# Shaping a minibinder against a putative transcriptional regulator

The target is a putative transcriptional regulator from Azospirillum.

Target sequence: MDRTLLGLGGKRPSEVDQLPDAYASGCPTRQALDRIADKWTVLILGLLEGGPMRFNQLRREIEGISQKMLSQTLKSLERDGLVSRKVFATVPVTVEYAITPLGATLAETLVPLRIWAETHIAQLLESRAAYDRDESDAPARLDVA

Starting binder: SLETYEQIYRELAVIYALLQRNIAKLRAEGDSPQNRRAVGILEALARDVLGLMDEIVDLYEAEARRQ

Structure prediction before any mutation:
Amino acid sequence: MDRTLLGLGGKRPSEVDQLPDAYASGCPTRQALDRIADKWTVLILGLLEGGPMRFNQLRREIEGISQKMLSQTLKSLERDGLVSRKVFATVPVTVEYAITPLGATLAETLVPLRIWAETHIAQLLESRAAYDRDESDAPARLDVA
Amino acid sequence: SLETYEQIYRELAVIYALLQRNIAKLRAEGDSPQNRRAVGILEALARDVLGLMDEIVDLYEAEARRQ
Repeated sequence: MDRTLLGLGGKRPSEVDQLPDAYASGCPTRQALDRIADKWTVLILGLLEGGPMRFNQLRREIEGISQKMLSQTLKSLERDGLVSRKVFATVPVTVEYAITPLGATLAETLVPLRIWAETHIAQLLESRAAYDRDESDAPARLDVA
Repeated sequence: SLETYEQIYRELAVIYALLQRNIAKLRAEGDSPQNRRAVGILEALARDVLGLMDEIVDLYEAEARRQ
């Protein structure tokens, strides 16, 4: 049984649905799972869908996040255009973070993807480890690295 | 099980379709620097998801051989 049972006609998903640069970039499974499983991104975008928030509000709402991790994640989200940062000339200075239209669109996709990953990531990693053990026990494999 | 991998694959395929729909929506909104950057981010994620779909196929086929 093969890709035909999944409705792919003997092709890989990446062969059926071409993206710009789909094969050229490669997609290491670990990197993809790490990005998808990044709960800080999903939690921050979810909170900001409710309206602008200040740094300490976000930190208090996200249990277990360090100030360093929150700062780094917010910088990454701003660089990627998912969050905007507004500075107000108050005393002391007020900084607010807001979700952008792109951020809202991405949250719509990321929430189900995060739930999917949280549901399946342990099983997928265990299945991969079992596959790798079976590869080690098999005689003569051409693609052993 | 095979049924488990099949379900996981179908769920991921739905997510992939959502990514493609949102890419198309952003492109229809115009060709601004912000939209180009946003599309680039979503396309990178779509590539990641497509790569995961490829991995699920490999796991499905390996499981099928064991049964």

All structures and outcomes described here are computed predictions, and none has been measured in an experiment.

## Along the two binder helices

The first mutant, I8F/L42Y, ranks lower than the starting design. It puts an aromatic ring in place of an aliphatic side chain on each binder helix. Neither design can be placed reliably on the target, so there are no contacts to explain the drop, and the start remains the running best.

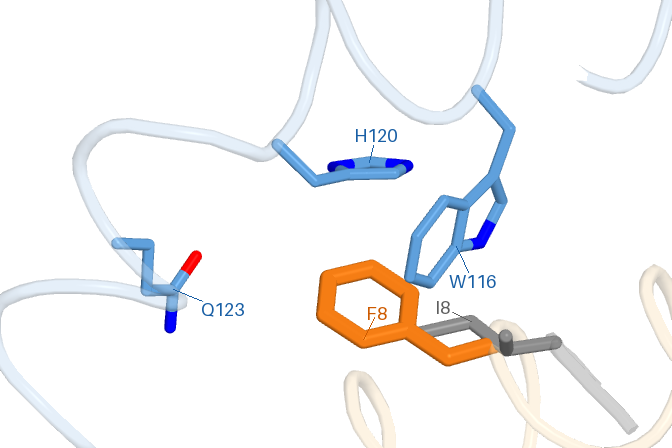
Binder substitution I8F near target W116, H120 and Q123, with the old side chain in gray, the new one in orange and target residues in blue. Only one of the repeated predictions is pictured each time, with dashes for its possible hydrogen bonds; the text counts only contacts that most of the models share.

With D48F, on helix 2, predicted affinity is also lower. Trading a carboxylate for a phenyl ring leaves this binder without a well-defined binding mode, and the substitution is set aside.

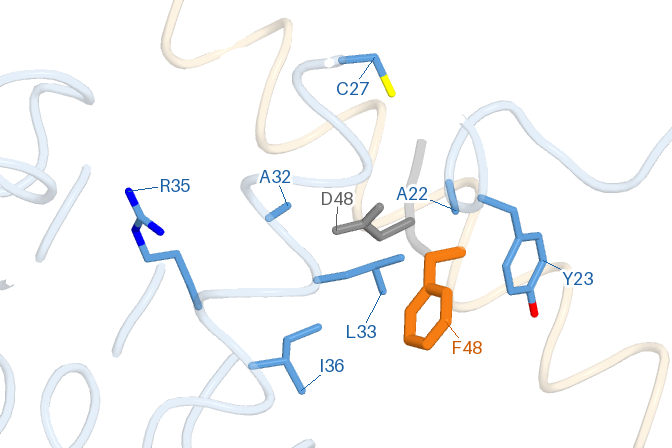
Binder substitution D48F with target A32, L33, R35 and I36.

I8M, on helix 1, ranks far higher and becomes the running best. The binder now has a defined place on the target: its M8 lies against target W116, H120 and Q123, and its backbone there hydrogen-bonds to W116. Methionine is unbranched and flexible, so it plausibly follows this surface better than the β-branched isoleucine or the rigid phenylalanine, although the latter was tested only alongside L42Y.

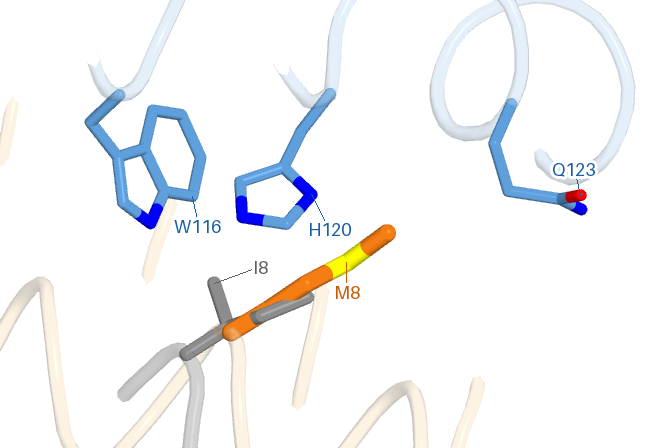
Binder substitution I8M with target W116, H120 and Q123.

Adding A46W to the M8 design leaves predicted affinity about where it is. The alanine on helix 2 only grazes target L19, and the tryptophan finds no lasting partner. Elsewhere, binder E61 gains a salt bridge to target R12, while binder M8 and D54 lose some of their contacts. The extra bulk brings no net benefit and is not kept.

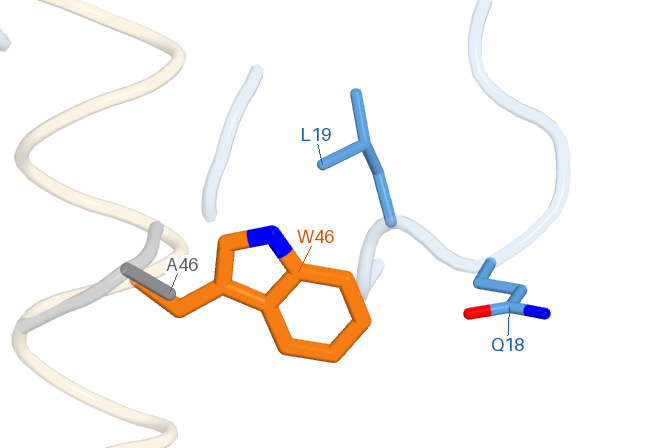
Binder substitution A46W with target Q18 and L19.

Y9R/D58T likewise ranks level with the running best. On helix 1, Y9 rests on target L6 and P13, whereas arginine merely brushes L6. On helix 2, threonine replaces the salt bridge from D58 to target R12 with a hydrogen bond and still touches target Y131. Binder E55 also picks up target T29. Neither the ring nor the charge appears essential, and the running best is unchanged.

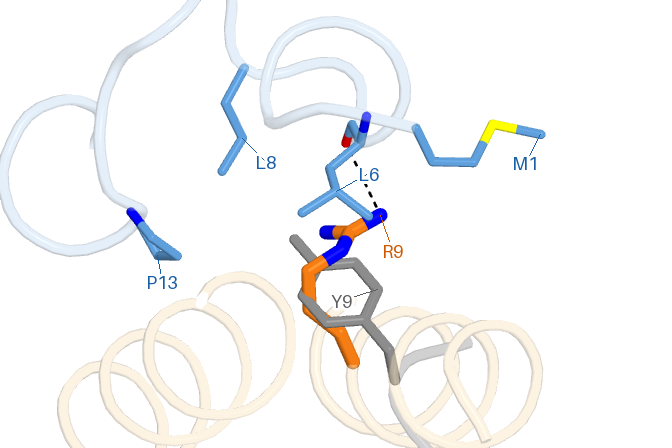
Binder substitution Y9R with target M1, L6, L8 and P13.

## The target helix from L102 to W116

Predicted affinity is far lower with L12F. The leucine, one turn along helix 1 from M8, sits against target W116, and with phenylalanine there the binder no longer docks convincingly. Both side chains are hydrophobic, so shape is the likely problem: the space beside the indole seems to take a leucine but not a broad, flat ring.

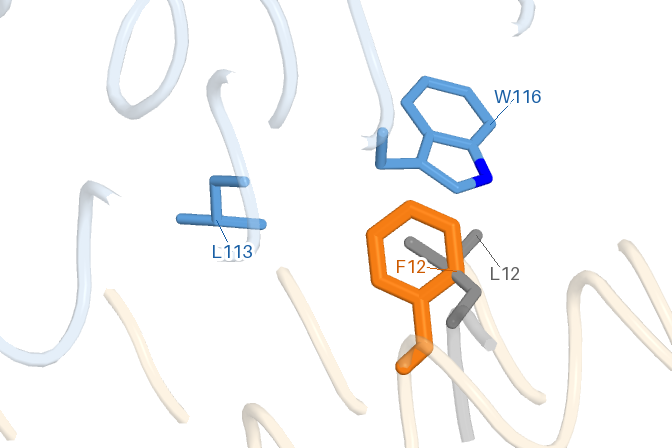
Binder substitution L12F with target L113 and W116.

The double mutant I15Y/D54L also ranks far lower. On helix 1, I15 contacts target P112, L113 and W116. Tyrosine keeps the first two but exchanges W116 for target T109, hydrogen-bonding to its backbone. On helix 2, leucine gives up everything D54 does, including a salt bridge to target R12 and hydrogen bonds to the side chain and backbone of target S14. The binder shifts, and its E6, M8 and Y9 lose contacts too. Either substitution could be responsible.

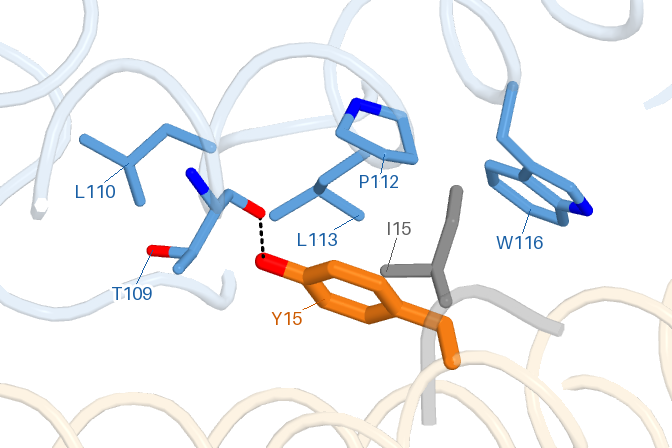
Binder substitution I15Y with target T109, P112, L113 and W116.

For E6W/D54S, predicted affinity is essentially unchanged. Binder E6, on helix 1, touches target M1 and binder D54 holds target R12 and S14, but neither replacement makes a persistent contact. The binder shifts again, losing some contacts while bringing its M8, L45 and E55 to target L124, I36 and R35, respectively. The mutant is not kept, but it shows that the D54 network can be spared. That points toward I15Y as the main trouble in the previous mutant, though serine and leucine need not behave alike at position 54.

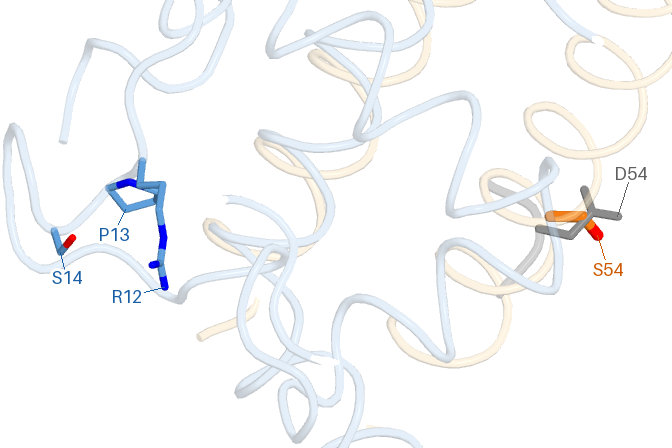
Binder substitution D54S with target R12, P13 and S14.

L19A/A38V ranks higher, and both substitutions join M8 in the running best. On helix 1, shortening L19 to alanine leaves only a glancing contact with target T109. On helix 2, valine keeps the alanine's contact with target L102 and extends it to L106. Binder L42 now reaches target T109, binder Q34 meets target D80, and binder E11 hydrogen-bonds to target W116, while binder I15 and D54 give up some contact. Removing bulk from one helix and adding it to the other may seat the pair better on this hydrophobic stretch, but the two effects cannot be separated.

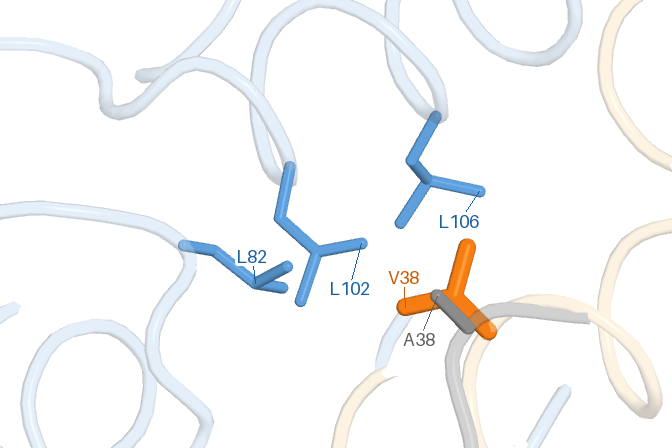
Binder substitution A38V with target L82, L102 and L106.

Against this new running best, A19Y/A62I has far lower predicted affinity. Tyrosine presses on target T109 and hydrogen-bonds to its backbone, but binder N22 loses its hold on target T105, and the bond from binder E11 to target W116 goes. Near the end of helix 2, isoleucine fails to keep the contact that A62 makes with target Y131. One or both larger side chains may disturb a close fit, and the new hydrogen bond does not make up for it.

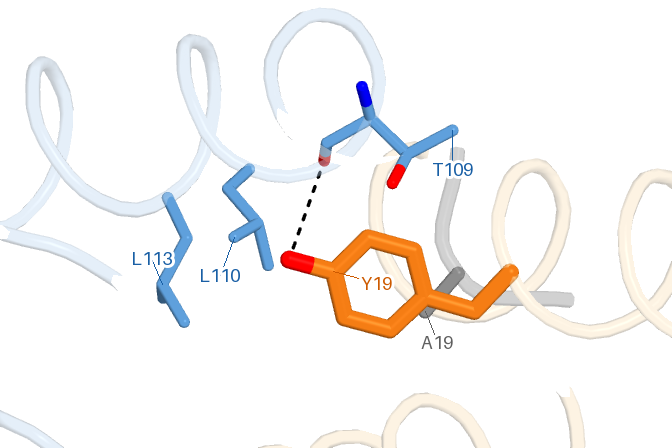
Binder substitution A19Y with target T109, L110 and L113.

L12Y ranks far lower than the running best. As with phenylalanine, replacing the leucine that lies against target W116 leaves no dependable binding mode. Two aromatic residues, each tested alone, now give the same result, which strengthens the inference that position 12 is sterically restricted.

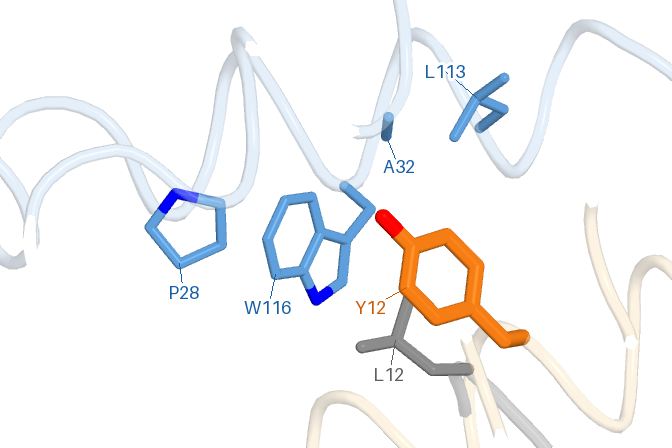
Binder substitution L12Y with target P28, A32, L113 and W116.

## The target's N-terminal segment

Y9A makes little difference to predicted affinity. The tyrosine covers target M1, L6 and P13, and alanine retains only M1, although binder A13 takes up contact with target L6 amid other small rearrangements. Together with Y9R/D58T, this suggests that the ring contributes little despite its broad footprint. The running best keeps Y9.

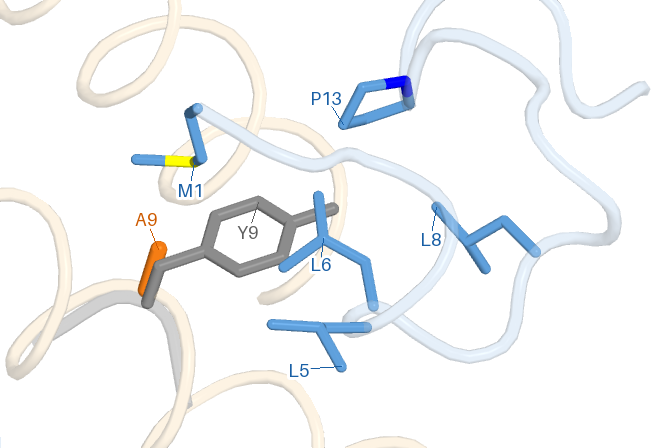
Binder substitution Y9A with target M1, L6 and P13.

On helix 2, L50F/D54I ranks about the same and is not carried forward. L50 lies against target P13 and D17, while phenylalanine has no stable partner. Isoleucine loses the links from D54 to target R12 and S14 and only skims target R3. Once more, contacts with this part of the target can go at little apparent cost, perhaps because they are exposed and water can replace the polar ones.

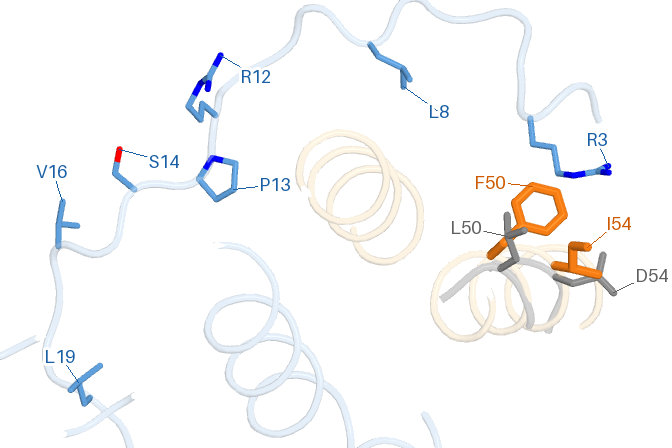
Binder substitutions D54I and L50F with target R3, R12, P13 and S14.

Predicted affinity holds steady with M53I, also on helix 2. Isoleucine keeps the methionine's contact with target P13 and adds target L6. Binder Y9 and A13 gain contacts near the target's N-terminus, while binder R47 loses its salt bridge to target D17. Adding contacts here seems to matter as little as removing them, and M53 stays.

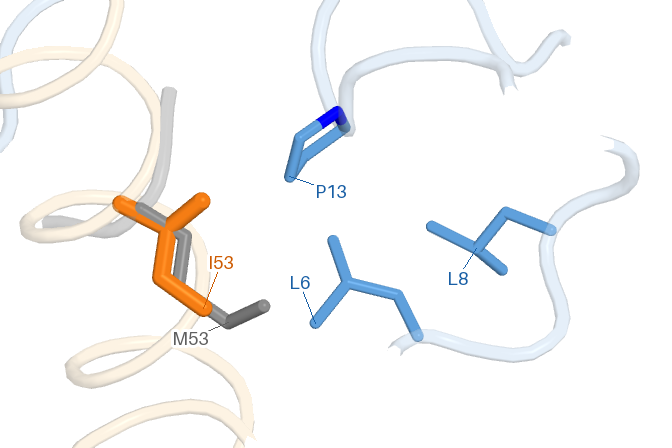
Binder substitution M53I with target L6, L8 and P13.

## The target surface from H120 to Y131

R10E/L59F neither raises nor lowers the ranking appreciably. On helix 1, R10 hardly reaches target L5 and glutamate makes no regular contact, so the charge reversal probably falls mostly in solvent. On helix 2, phenylalanine keeps the leucine's contacts with target S127 and Y131 and adds R128. Binder E61 meanwhile loses its salt bridge to target R12. The wider contact brings no net gain, and neither substitution is kept.

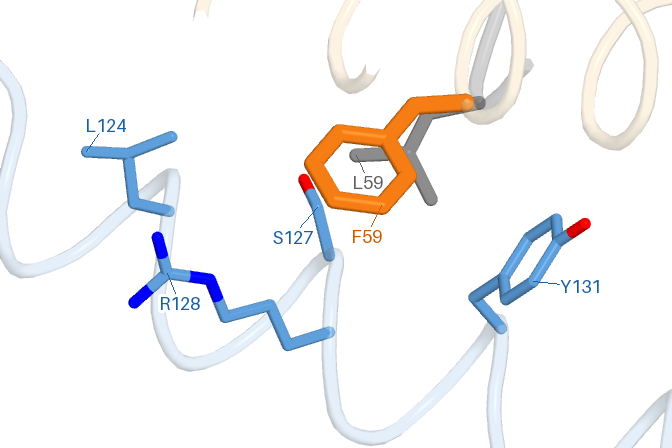
Binder substitution L59F with target L124, S127, R128 and Y131.

With E6W/M8Y, both on helix 1, predicted affinity is lower. Tryptophan spreads over target M1 and L6, where the glutamate only skirts M1. Tyrosine still meets target W116 and H120, but lacks the methionine's contact with target Q123 and the backbone hydrogen bond to W116. Since E6W is tolerated in an earlier mutant, M8Y is the likelier cause. That would fit a preference for a flexible chain at position 8, though this pair does not prove it.

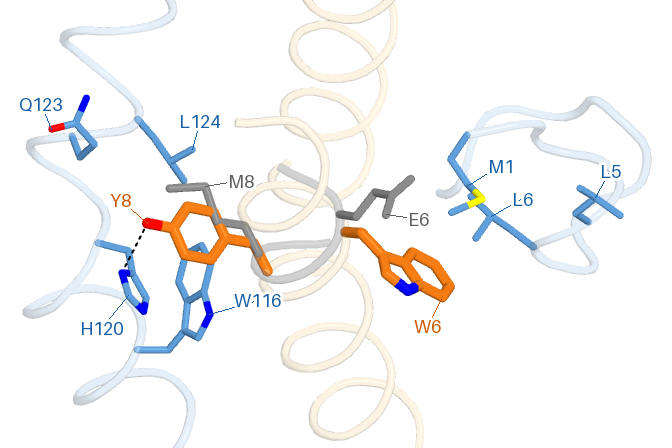
Binder substitutions M8Y and E6W with target M1, L6, W116, H120 and Q123.

## Target E108 to L113 and the helix from T29 to I36

The conservative substitution R21K ranks on a par with the running best. Neither side chain engages the target consistently from this spot on helix 1, and the positive charge is preserved. Small gains elsewhere, from binder I15 to target W116 and binder N22 to target T109, do not move the ranking, so R21 stays.

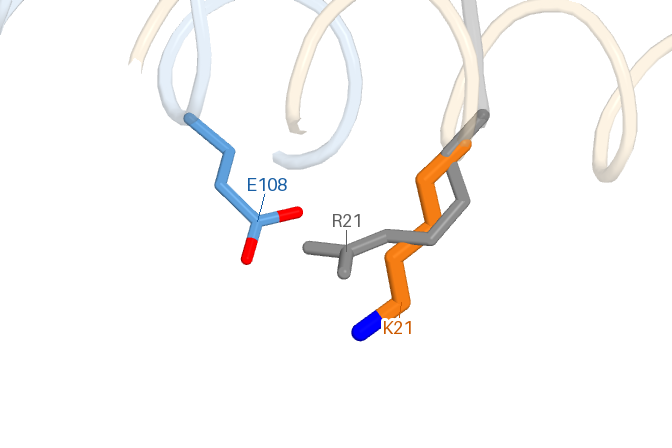
Binder substitution R21K with target E108.

L45I/D48F, on helix 2, has higher predicted affinity and becomes the running best. Isoleucine retains the leucine's contacts with target L110 and L113 and adds I36 and T109. D48 has no consistent partner, whereas phenylalanine settles among target T29, A32, I36 and L113, bridging two target helices. Binder Y16 gains a hydrogen bond to target D17, and binder R47 and E61 lose their salt bridges.

Covering a largely nonpolar patch with a ring in place of a carboxylate is a reasonable explanation, but the credit belongs to the pair. D48F alone ranks lower in the starting design, so any benefit from it presumably depends on I45, on a binder already positioned by the earlier substitutions, or on both.

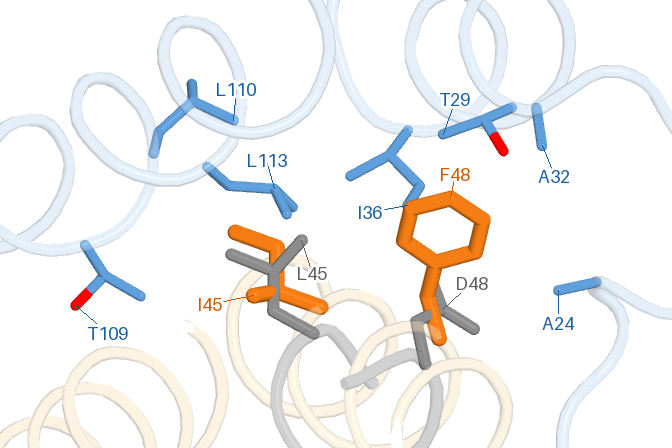
Binder substitutions L45I and D48F with target T29, A32, I36, T109, L110 and L113.

## The whole interface

The best design overall is I8M/L19A/A38V/L45I/D48F, whose predicted affinity is far higher than that of the start and whose interface is modelled with confidence.

Final binder: SLETYEQMYRELAVIYALAQRNIAKLRAEGDSPQNRRVVGILEAIARFVLGLMDEIVDLYEAEARRQ

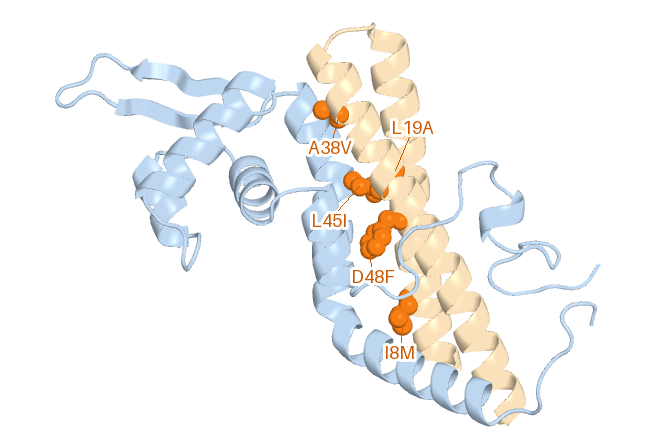
The final complex, with the target in pale blue, the binder in pale orange and the side chains that differ from the start as orange spheres.

The predictions favor a closely fitted hydrophobic surface along the target from L102 to L124, centered on W116. The clearest preferences, each seen with single substitutions, are a flexible methionine at binder position 8 and a leucine at 12. Binder I15 continues that aliphatic surface over target P112 and L113. A small residue at binder position 19 is favored together with a valine at 38, facing target T109, L102 and L106. With these in place, isoleucine at 45 and phenylalanine at 48 jointly extend the interface to target T29, A32 and I36.

Aromatic rings are best avoided at binder position 12, and probably at 8, 15 and 19, although the evidence there comes from double mutants. Larger side chains at 42 and 62 are suspect on the same uncertain grounds. Binder positions 9, 50, 53, 54, 58 and 59, which face the target's N-terminal segment or the area around Y131, accept various changes without a predicted gain. On this target, the predictions reward side chains of a fitting size and shape in the nonpolar center more than added bulk or polar contacts at the edges.